# Fitting a nanobody to a Kribbella nuclear transport factor 2 family protein

This site on a nuclear transport factor 2 family protein from Kribbella posed a problem of shape and polarity. Aromatic side chains lay among loops rich in proline, glycine and alanine, so a binder had to cover nonpolar surface while accommodating polar backbone groups. All structures and binding effects described here were inferred by computation, and none was observed experimentally.

Target sequence: MGQRIEQHVAAFNQAVESGDWTGFGERFAPDARMSFVNAPAGPFEGRAAIVAAYQANPPTDTMSLLSSTTEPDGTDVARFQWSTGGAGTMRVRWTTEARISGLEISFG

Starting nanobody: EVQLVESGGGLVQAGGSLRLSCAASGSDFSLSSVGWYRQAPGKQRVVVASILHNGLISYSNSVKGRFTISRDNAKNTVYLQMNSLKPEDTAVYYCWLLDSRGIMYWGQGTQVTVSS

Predicted complex (target, then binder):
Amino acid sequence: MGQRIEQHVAAFNQAVESGDWTGFGERFAPDARMSFVNAPAGPFEGRAAIVAAYQANPPTDTMSLLSSTTEPDGTDVARFQWSTGGAGTMRVRWTTEARISGLEISFG
Amino acid sequence: EVQLVESGGGLVQAGGSLRLSCAASGSDFSLSSVGWYRQAPGKQRVVVASILHNGLISYSNSVKGRFTISRDNAKNTVYLQMNSLKPEDTAVYYCWLLDSRGIMYWGQGTQVTVSS
Repeated sequence: MGQRIEQHVAAFNQAVESGDWTGFGERFAPDARMSFVNAPAGPFEGRAAIVAAYQANPPTDTMSLLSSTTEPDGTDVARFQWSTGGAGTMRVRWTTEARISGLEISFG
Repeated sequence: EVQLVESGGGLVQAGGSLRLSCAASGSDFSLSSVGWYRQAPGKQRVVVASILHNGLISYSNSVKGRFTISRDNAKNTVYLQMNSLKPEDTAVYYCWLLDSRGIMYWGQGTQVTVSS
């Protein structure tokens, strides 16, 4: 069970409820990249772009973590389920300061 | 069978507006990511706008500030409001849907022609 990934999911869900995407954005490195593997969207380059994307149309759906593993290079790979239904996979790369340097999301 | 049917295309003068609609059937629309791409004659398809399942919206740089994507889950429909149209927006516009299993679908397209 990856504690960093559990904390990230909790922070995302908190941001959904609070609307504080600037605060959520502090979890990302300034040059972080968020991308979508199987959807024609993004990538969102940089913390500022990521925060702006969430602020422009805030998510209303929360995630439950189903499983996670940590690869030898420190990348966390997690399956999650949306509260409204459906599932996804995220891959999270971390800086040495425990900020997100890369976030890849796939739906399904 | 998932089906996507676009409508609302047509001929419009530069500076004008059009609203495209795409009706979806055969999927759980509310669990899907949806969007639009376009293909101009002799060119590759390019992404125009998306609404992902997680709510994130993105636009290509060429349409930011002029186009607005929206969805109505009760009607299983995605929309593209196109304002301040330019001749370079001329293309066939296709809606796409990424279902909850990760399978992508798209429609037959609707022609948008912007005259100067």

Numbering runs sequentially along each chain and follows no antibody scheme. Each step made replacements in the parent sequence, meaning the best design up to that point, and was compared with it.

## Step 1: Arg101 to Tyr

The binder's Arg101, in CDR3, only grazed target Gly108. With Tyr there, predicted binding was much weaker and no reliable pose emerged, so the parent sequence was kept. The marginal original contact did not explain a loss this large.

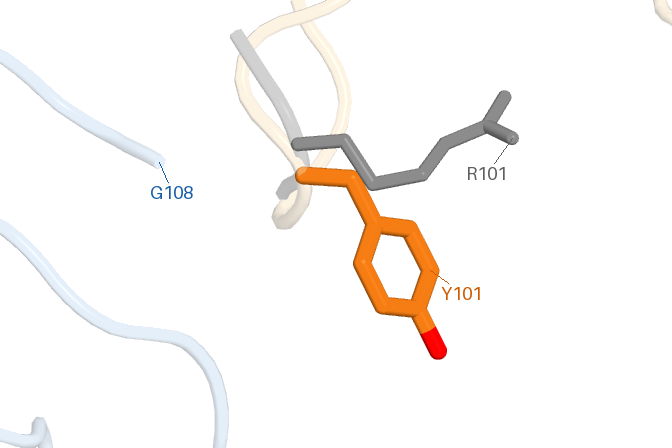
Arg101 to Tyr near target Gly108, with the old side chain in gray, the new one in orange and the target in blue. In every panel, a dashed line is a polar contact in that particular model; some don't hold up in repeat predictions, and the text doesn't count them.

## Step 2: Ile51 to Glu

In CDR2, Ile51 made only glancing contact with target Asn57. Replacing it with Glu left predicted binding essentially unchanged, and the replacement was not kept. Glu51 was just as peripheral, which probably explained why a charge was tolerated. The binder's Ser50 gained contact with target Ala41 and a hydrogen bond to the Pro40 backbone, without evident benefit.

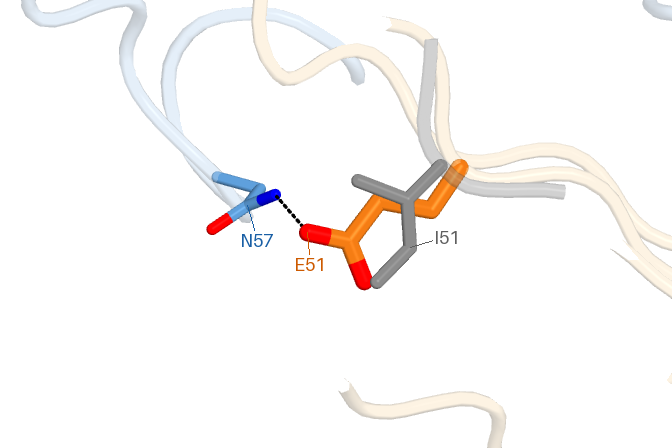
Ile51 to Glu beside target Asn57.

## Step 3: Leu31 to Glu

Leu31 of CDR1 rested against target strand residues Thr84 and Gly85. The Glu variant was a far poorer predicted binder, could not be placed with confidence and was dropped. Pressing a carboxylate against this patch may have cost hydration without providing a compensating positive charge.

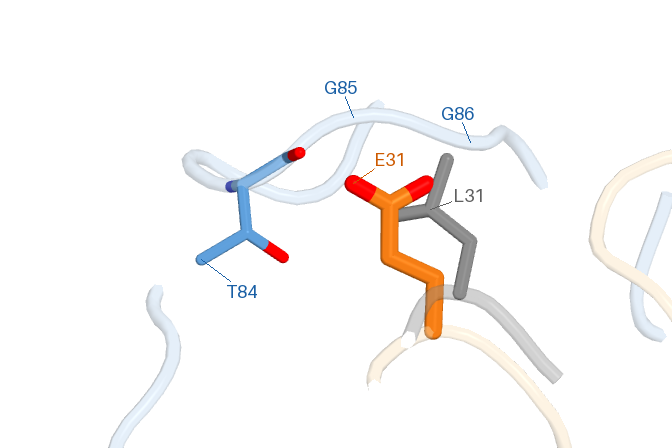
Leu31 to Glu with target Thr84, Gly85 and Gly86.

## Step 4: Asn54 to Phe, Ser100 to Glu and Arg101 to Tyr

Asn54 in CDR2 lay against target Trp82 and Phe107. In CDR3, Ser100 skimmed target Gly86, Ala87 and Gly108, while Arg101 grazed Gly108. Together the replacements gave a predicted gain, and this variant became the parent sequence.

Phe54 kept both aromatic neighbors and reached target Pro59, whereas Glu100 and Tyr101 remained marginal. The binder's His53 gained a hydrogen bond to Trp82, Ser50 met Ala41, and Leu56 exchanged Phe36 for Pro59. A phenyl ring plausibly suited these nonpolar surroundings better than an amide, but its contribution was not isolated. Tyr101, unfavorable alone, was evidently acceptable in this combination.

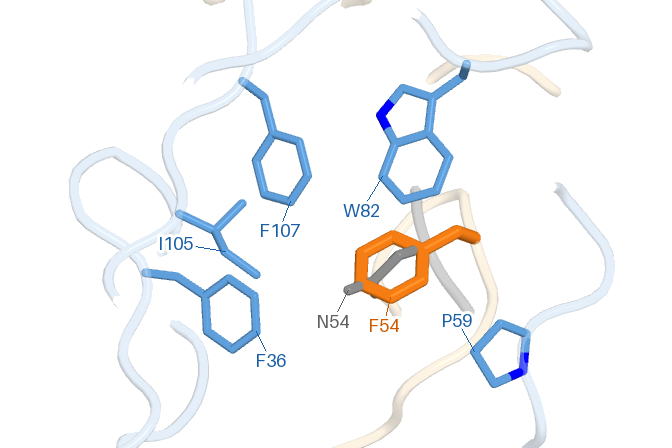
Asn54 to Phe among target Phe36, Pro59, Trp82, Ile105 and Phe107.

## Step 5: Leu98 to Pro

The CDR3 residue Leu98 contacted target Asn38, Ala39 and Phe107. By the model, the Pro variant was far less likely to bind, with no dependable pose, and it was set aside. Proline has a shorter reach and no backbone NH, so it could have disturbed both the packing and the shape of CDR3.

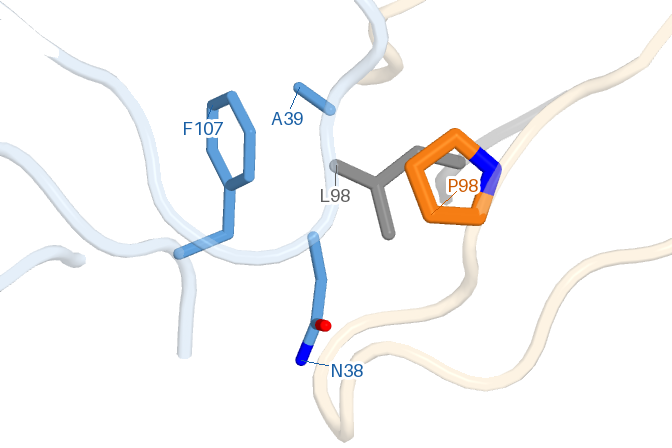
Leu98 to Pro near target Asn38, Ala39 and Phe107.

## Step 6: Leu31 to Met, Leu56 to Ile and Ser58 to Ile

Leu31 now touched target Thr84, and Leu56 of CDR2 met target Ala53, Tyr54 and Pro59. Nearby, Ser58 lay against target Phe44 and hydrogen-bonded to the Gly42 backbone. The combination brought a large predicted loss and an uncertain pose, leaving the parent sequence in place. Ile58 lacked a hydroxyl for that bond, though reshaping either leucine could also have mattered.

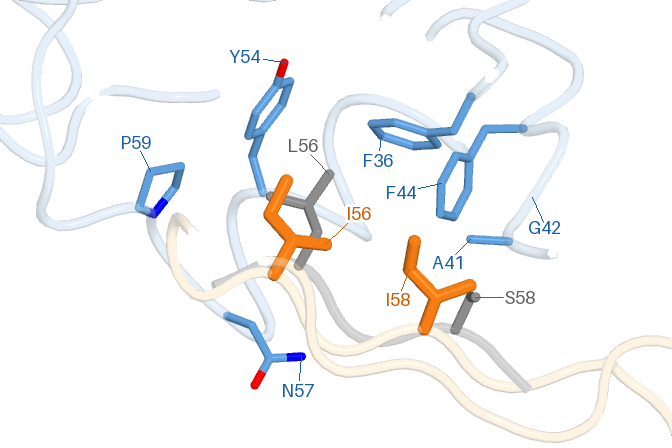
Leu56 to Ile and Ser58 to Ile near target Phe36, Gly42, Phe44, Tyr54 and Pro59.

## Step 7: Met104 to Phe

Met104 in CDR3 leaned on target Pro40. Predicted binding was weaker with Phe, so Met stayed. The ring still contacted Pro40, and the contacts alone did not account for the difference. A flexible side chain may simply have fitted this loop more easily.

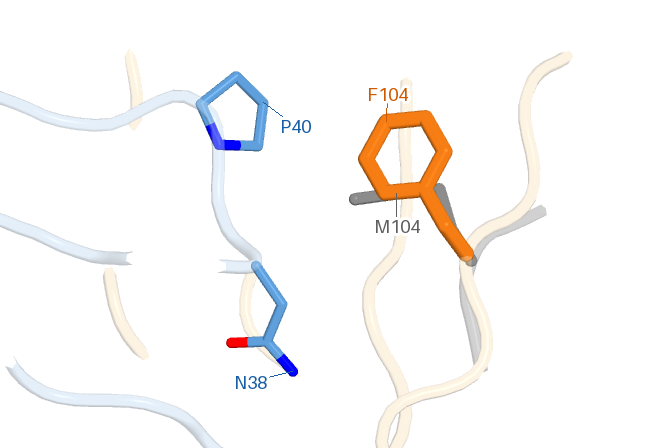
Met104 to Phe beside target Asn38 and Pro40.

## Step 8: Ser50 to Met, Leu52 to Phe and Glu100 to Asn

In CDR2, Ser50 touched target Ala41, and Leu52 sat among target Phe36, Ala41 and Phe107. Glu100 only skimmed target Gly86, Ala87 and Gly108. This variant was a much poorer predicted binder, lacked a credible pose and was discarded. Enlarging two side chains beside Ala41 may have crowded that loop, although the three effects could not be separated.

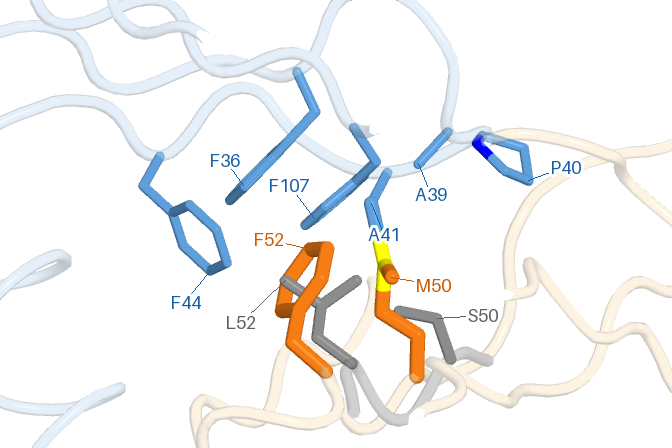
Leu52 to Phe and Ser50 to Met near target Phe36, Pro40, Ala41 and Phe107.

## Step 9: Leu52 to Gly, Gly55 to Thr and Leu56 to Trp

Within CDR2, Leu52 contacted target Phe36, Ala41 and Phe107, the Gly55 backbone hydrogen-bonded to target Asn57, and Leu56 met target Ala53, Tyr54 and Pro59. Predicted binding became far weaker, with no settled pose, and the parent sequence stood. Removing one leucine side chain, enlarging another and restricting a flexible backbone could each have spoiled the fit.

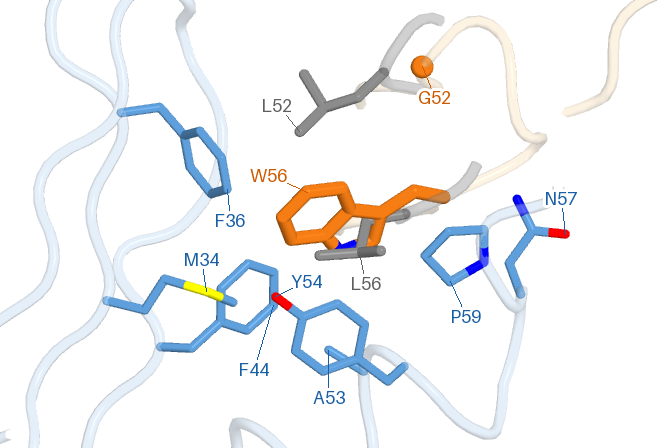
Leu56 to Trp and Leu52 to Gly, laid onto the parent sequence's pose, near target Met34, Phe36, Phe44, Ala53 and Tyr54.

## Step 10: Leu31 to Tyr, Gly55 to Ser and Glu100 to Pro

Leu31 lay on target Thr84, Gly55 made its backbone bond to target Asn57, and Glu100 sat at the fringe near target Gly86, Ala87 and Gly108. The model judged the variant much less likely to bind and could not position it reliably, so it was not retained. Glycine permits turns that other residues strain to adopt, making Ser55 a possible cause, alongside a bulky Tyr31 and a rigid Pro100.

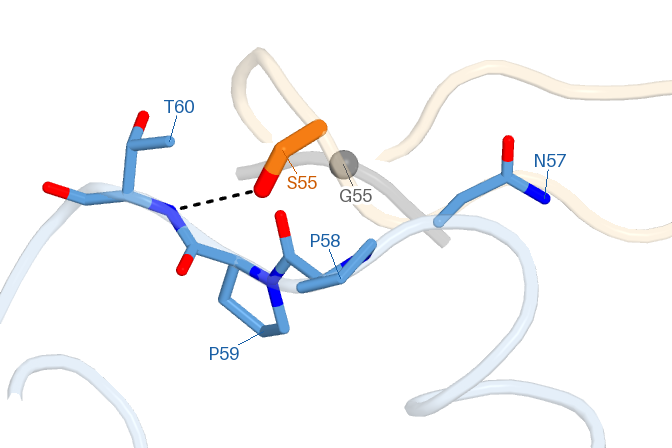
Gly55 to Ser beside target Asn57, Pro58, Pro59 and Thr60.

## Step 11: Gly55 to Tyr, Leu98 to Val and Tyr101 to Gly

Gly55 bonded to target Asn57 through its backbone, Leu98 contacted target Asn38, Ala39 and Phe107, and Tyr101 brushed target Gly108. A large predicted loss followed, with no trustworthy pose, and the parent sequence remained. Tyr55 may have strained the CDR2 turn, or the shorter Val98 may have loosened packing, but neither was tested alone.

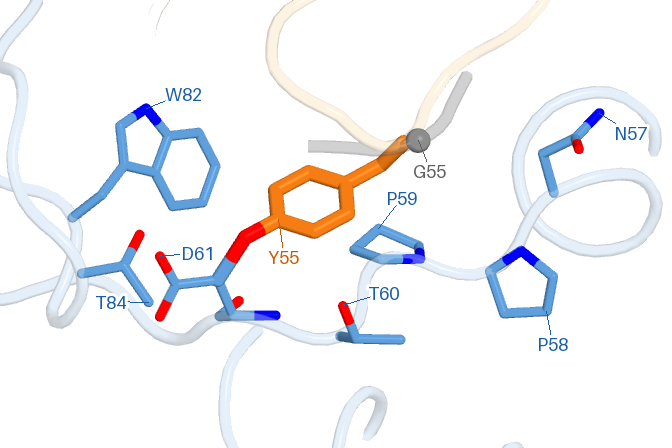
Gly55 to Tyr near target Asn57, Pro59, Thr60, Trp82 and Thr84.

## Step 12: Leu31 to Ala

Leu31's contact in the parent sequence was target Thr84. Shortening it to Ala made a poorer predicted binder, which was not kept. Ala31 had no persistent target contact, and the binder's Leu98 lost Asn38, although Phe54 gained Phe36. Together with the Glu result, this suggested that position 31 needed nonpolar character and enough length to reach the strand.

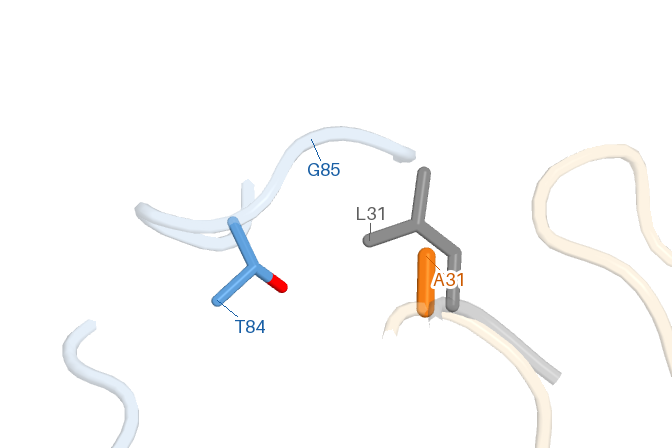
Leu31 to Ala opposite target Thr84 and Gly85.

## Step 13: Leu31 to Met, Ser58 to Arg and Trp96 to Ser

Leu31 touched target Thr84, Ser58 engaged the target's Gly42 backbone and Phe44, and Trp96 in CDR3 rested on target Pro40. This set sharply weakened predicted binding, left the pose unresolved and was dropped. Aromatic rings pack well against proline, so losing Trp96 was one plausible cause. Another was putting a long, charged side chain in serine's place.

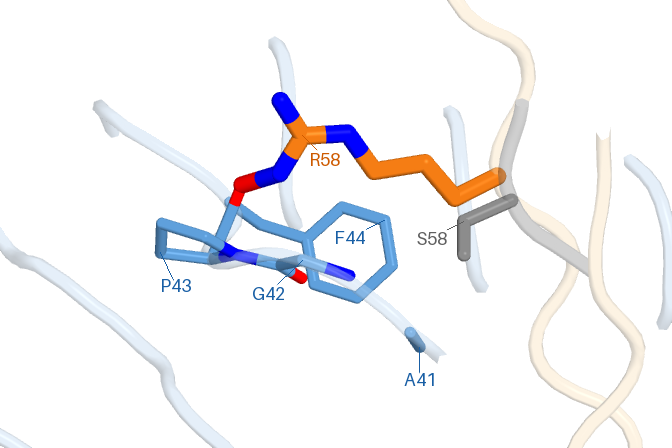
Ser58 to Arg beside target Ala41, Gly42, Pro43 and Phe44.

## Step 14: Ser50 to Tyr, Leu52 to Tyr and Glu100 to Arg

Ser50 and Leu52 shared target Ala41, with Leu52 also meeting Phe36 and Phe107, while Glu100 hardly reached target Gly86, Ala87 and Gly108. The variant was far less likely to bind, by the model, and had no convincing pose, so the parent sequence was retained. As in step 8, crowding near Ala41 was a reasonable inference, but both sets also removed the negative charge at position 100.

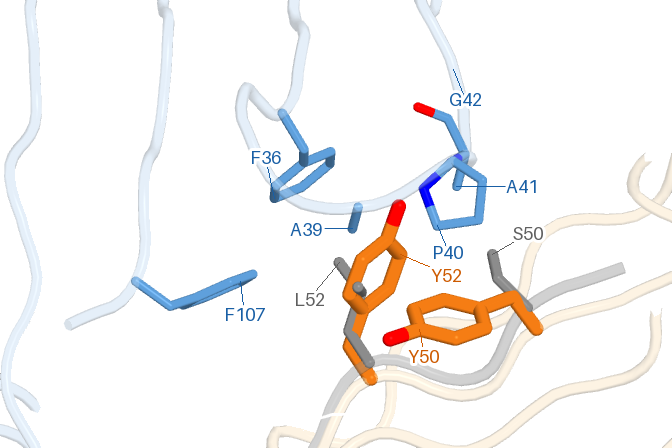
Leu52 to Tyr and Ser50 to Tyr near target Phe36, Pro40, Ala41 and Phe107.

## Step 15: Ser33 to Asn

Ser33 in CDR1 had no consistent contact with the target. With Asn, predicted binding was much stronger, and this variant became the parent sequence. Asn33 packed against target Phe107, while the binder's Leu56 lost its contact with Pro59. The longer side chain probably filled space beside the ring that serine could not reach, though that contact may not explain the whole gain.

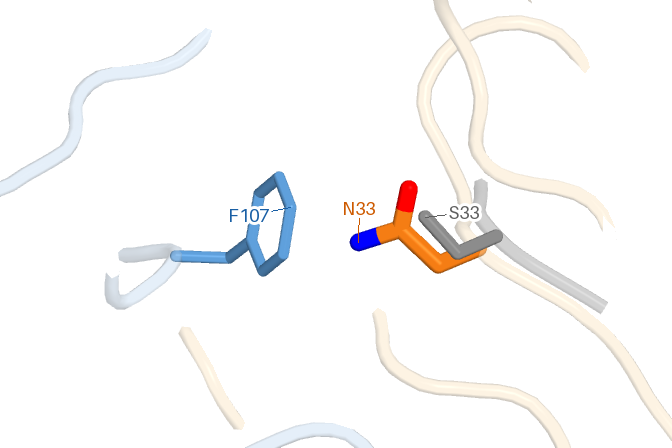
Ser33 to Asn beside target Phe107.

## Step 16: Leu31 to Trp, Ser58 to Gly and Gly102 to Leu

Leu31 lay against target Thr84 and Gly85, and Ser58 held its contacts with the target's Gly42 backbone and Phe44. Gly102 in CDR3 passed lightly by target Asn38, Phe107 and Gly108. The result was a large predicted loss without a reliable pose, and the replacements were not kept. Added bulk at position 31 or 102, or loss of the Ser58 hydroxyl, could have been responsible.

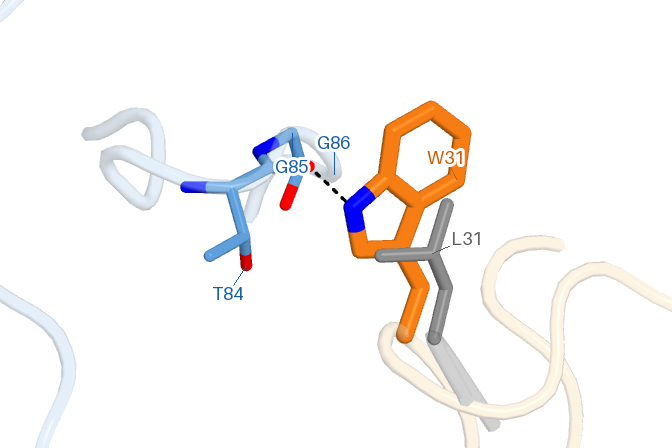
Leu31 to Trp with target Thr84, Gly85 and Gly86.

## The resulting design

The best design came from step 15 and carried Ser33 to Asn, Asn54 to Phe, Ser100 to Glu and Arg101 to Tyr. It was a far better predicted binder than the starting nanobody, and its interface was modelled with confidence.

Final nanobody: EVQLVESGGGLVQAGGSLRLSCAASGSDFSLSNVGWYRQAPGKQRVVVASILHFGLISYSNSVKGRFTISRDNAKNTVYLQMNSLKPEDTAVYYCWLLDEYGIMYWGQGTQVTVSS

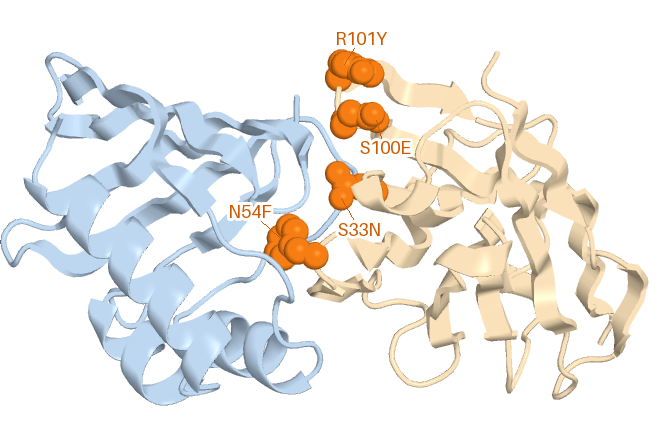
The final complex, with the target in pale blue, the binder in pale orange and side chains differing from the start as orange spheres.

## What the predictions favor at this site

The predictions favored close packing around target Phe107, supplied by the binder's Asn33, Leu52, His53, Phe54 and Leu98. Asn33 was the only replacement shown to improve predicted binding on its own. Phe54 also covered target Pro59 and Trp82, while Leu56 lay against Phe36, Phe44, Ala53 and Tyr54.

Target Pro40 was met by the aromatic and aliphatic side chains of the binder's Tyr37, Val47, Trp96 and Met104, with Met preferred to Phe at 104. At binder position 31, facing target Thr84 and Gly85, leucine was preferred to Ala or Glu. Hydrogen bonds joined binder His53 to target Trp82, Ser58 to the Gly42 backbone, and the Phe54 backbone to that of Thr60.

The model argued against proline at binder position 98. On less certain evidence from combined replacements, it also disfavored enlarging Ser50 and Leu52, giving Gly55 a side chain or replacing Ser58. Position 51 tolerated a charge, but the context dependence of Tyr101 showed that light contact did not guarantee freedom to change. Overall, the predictions favored keeping the leucines and small CDR2 residues, with an aromatic ring at 54 and a compact amide at 33.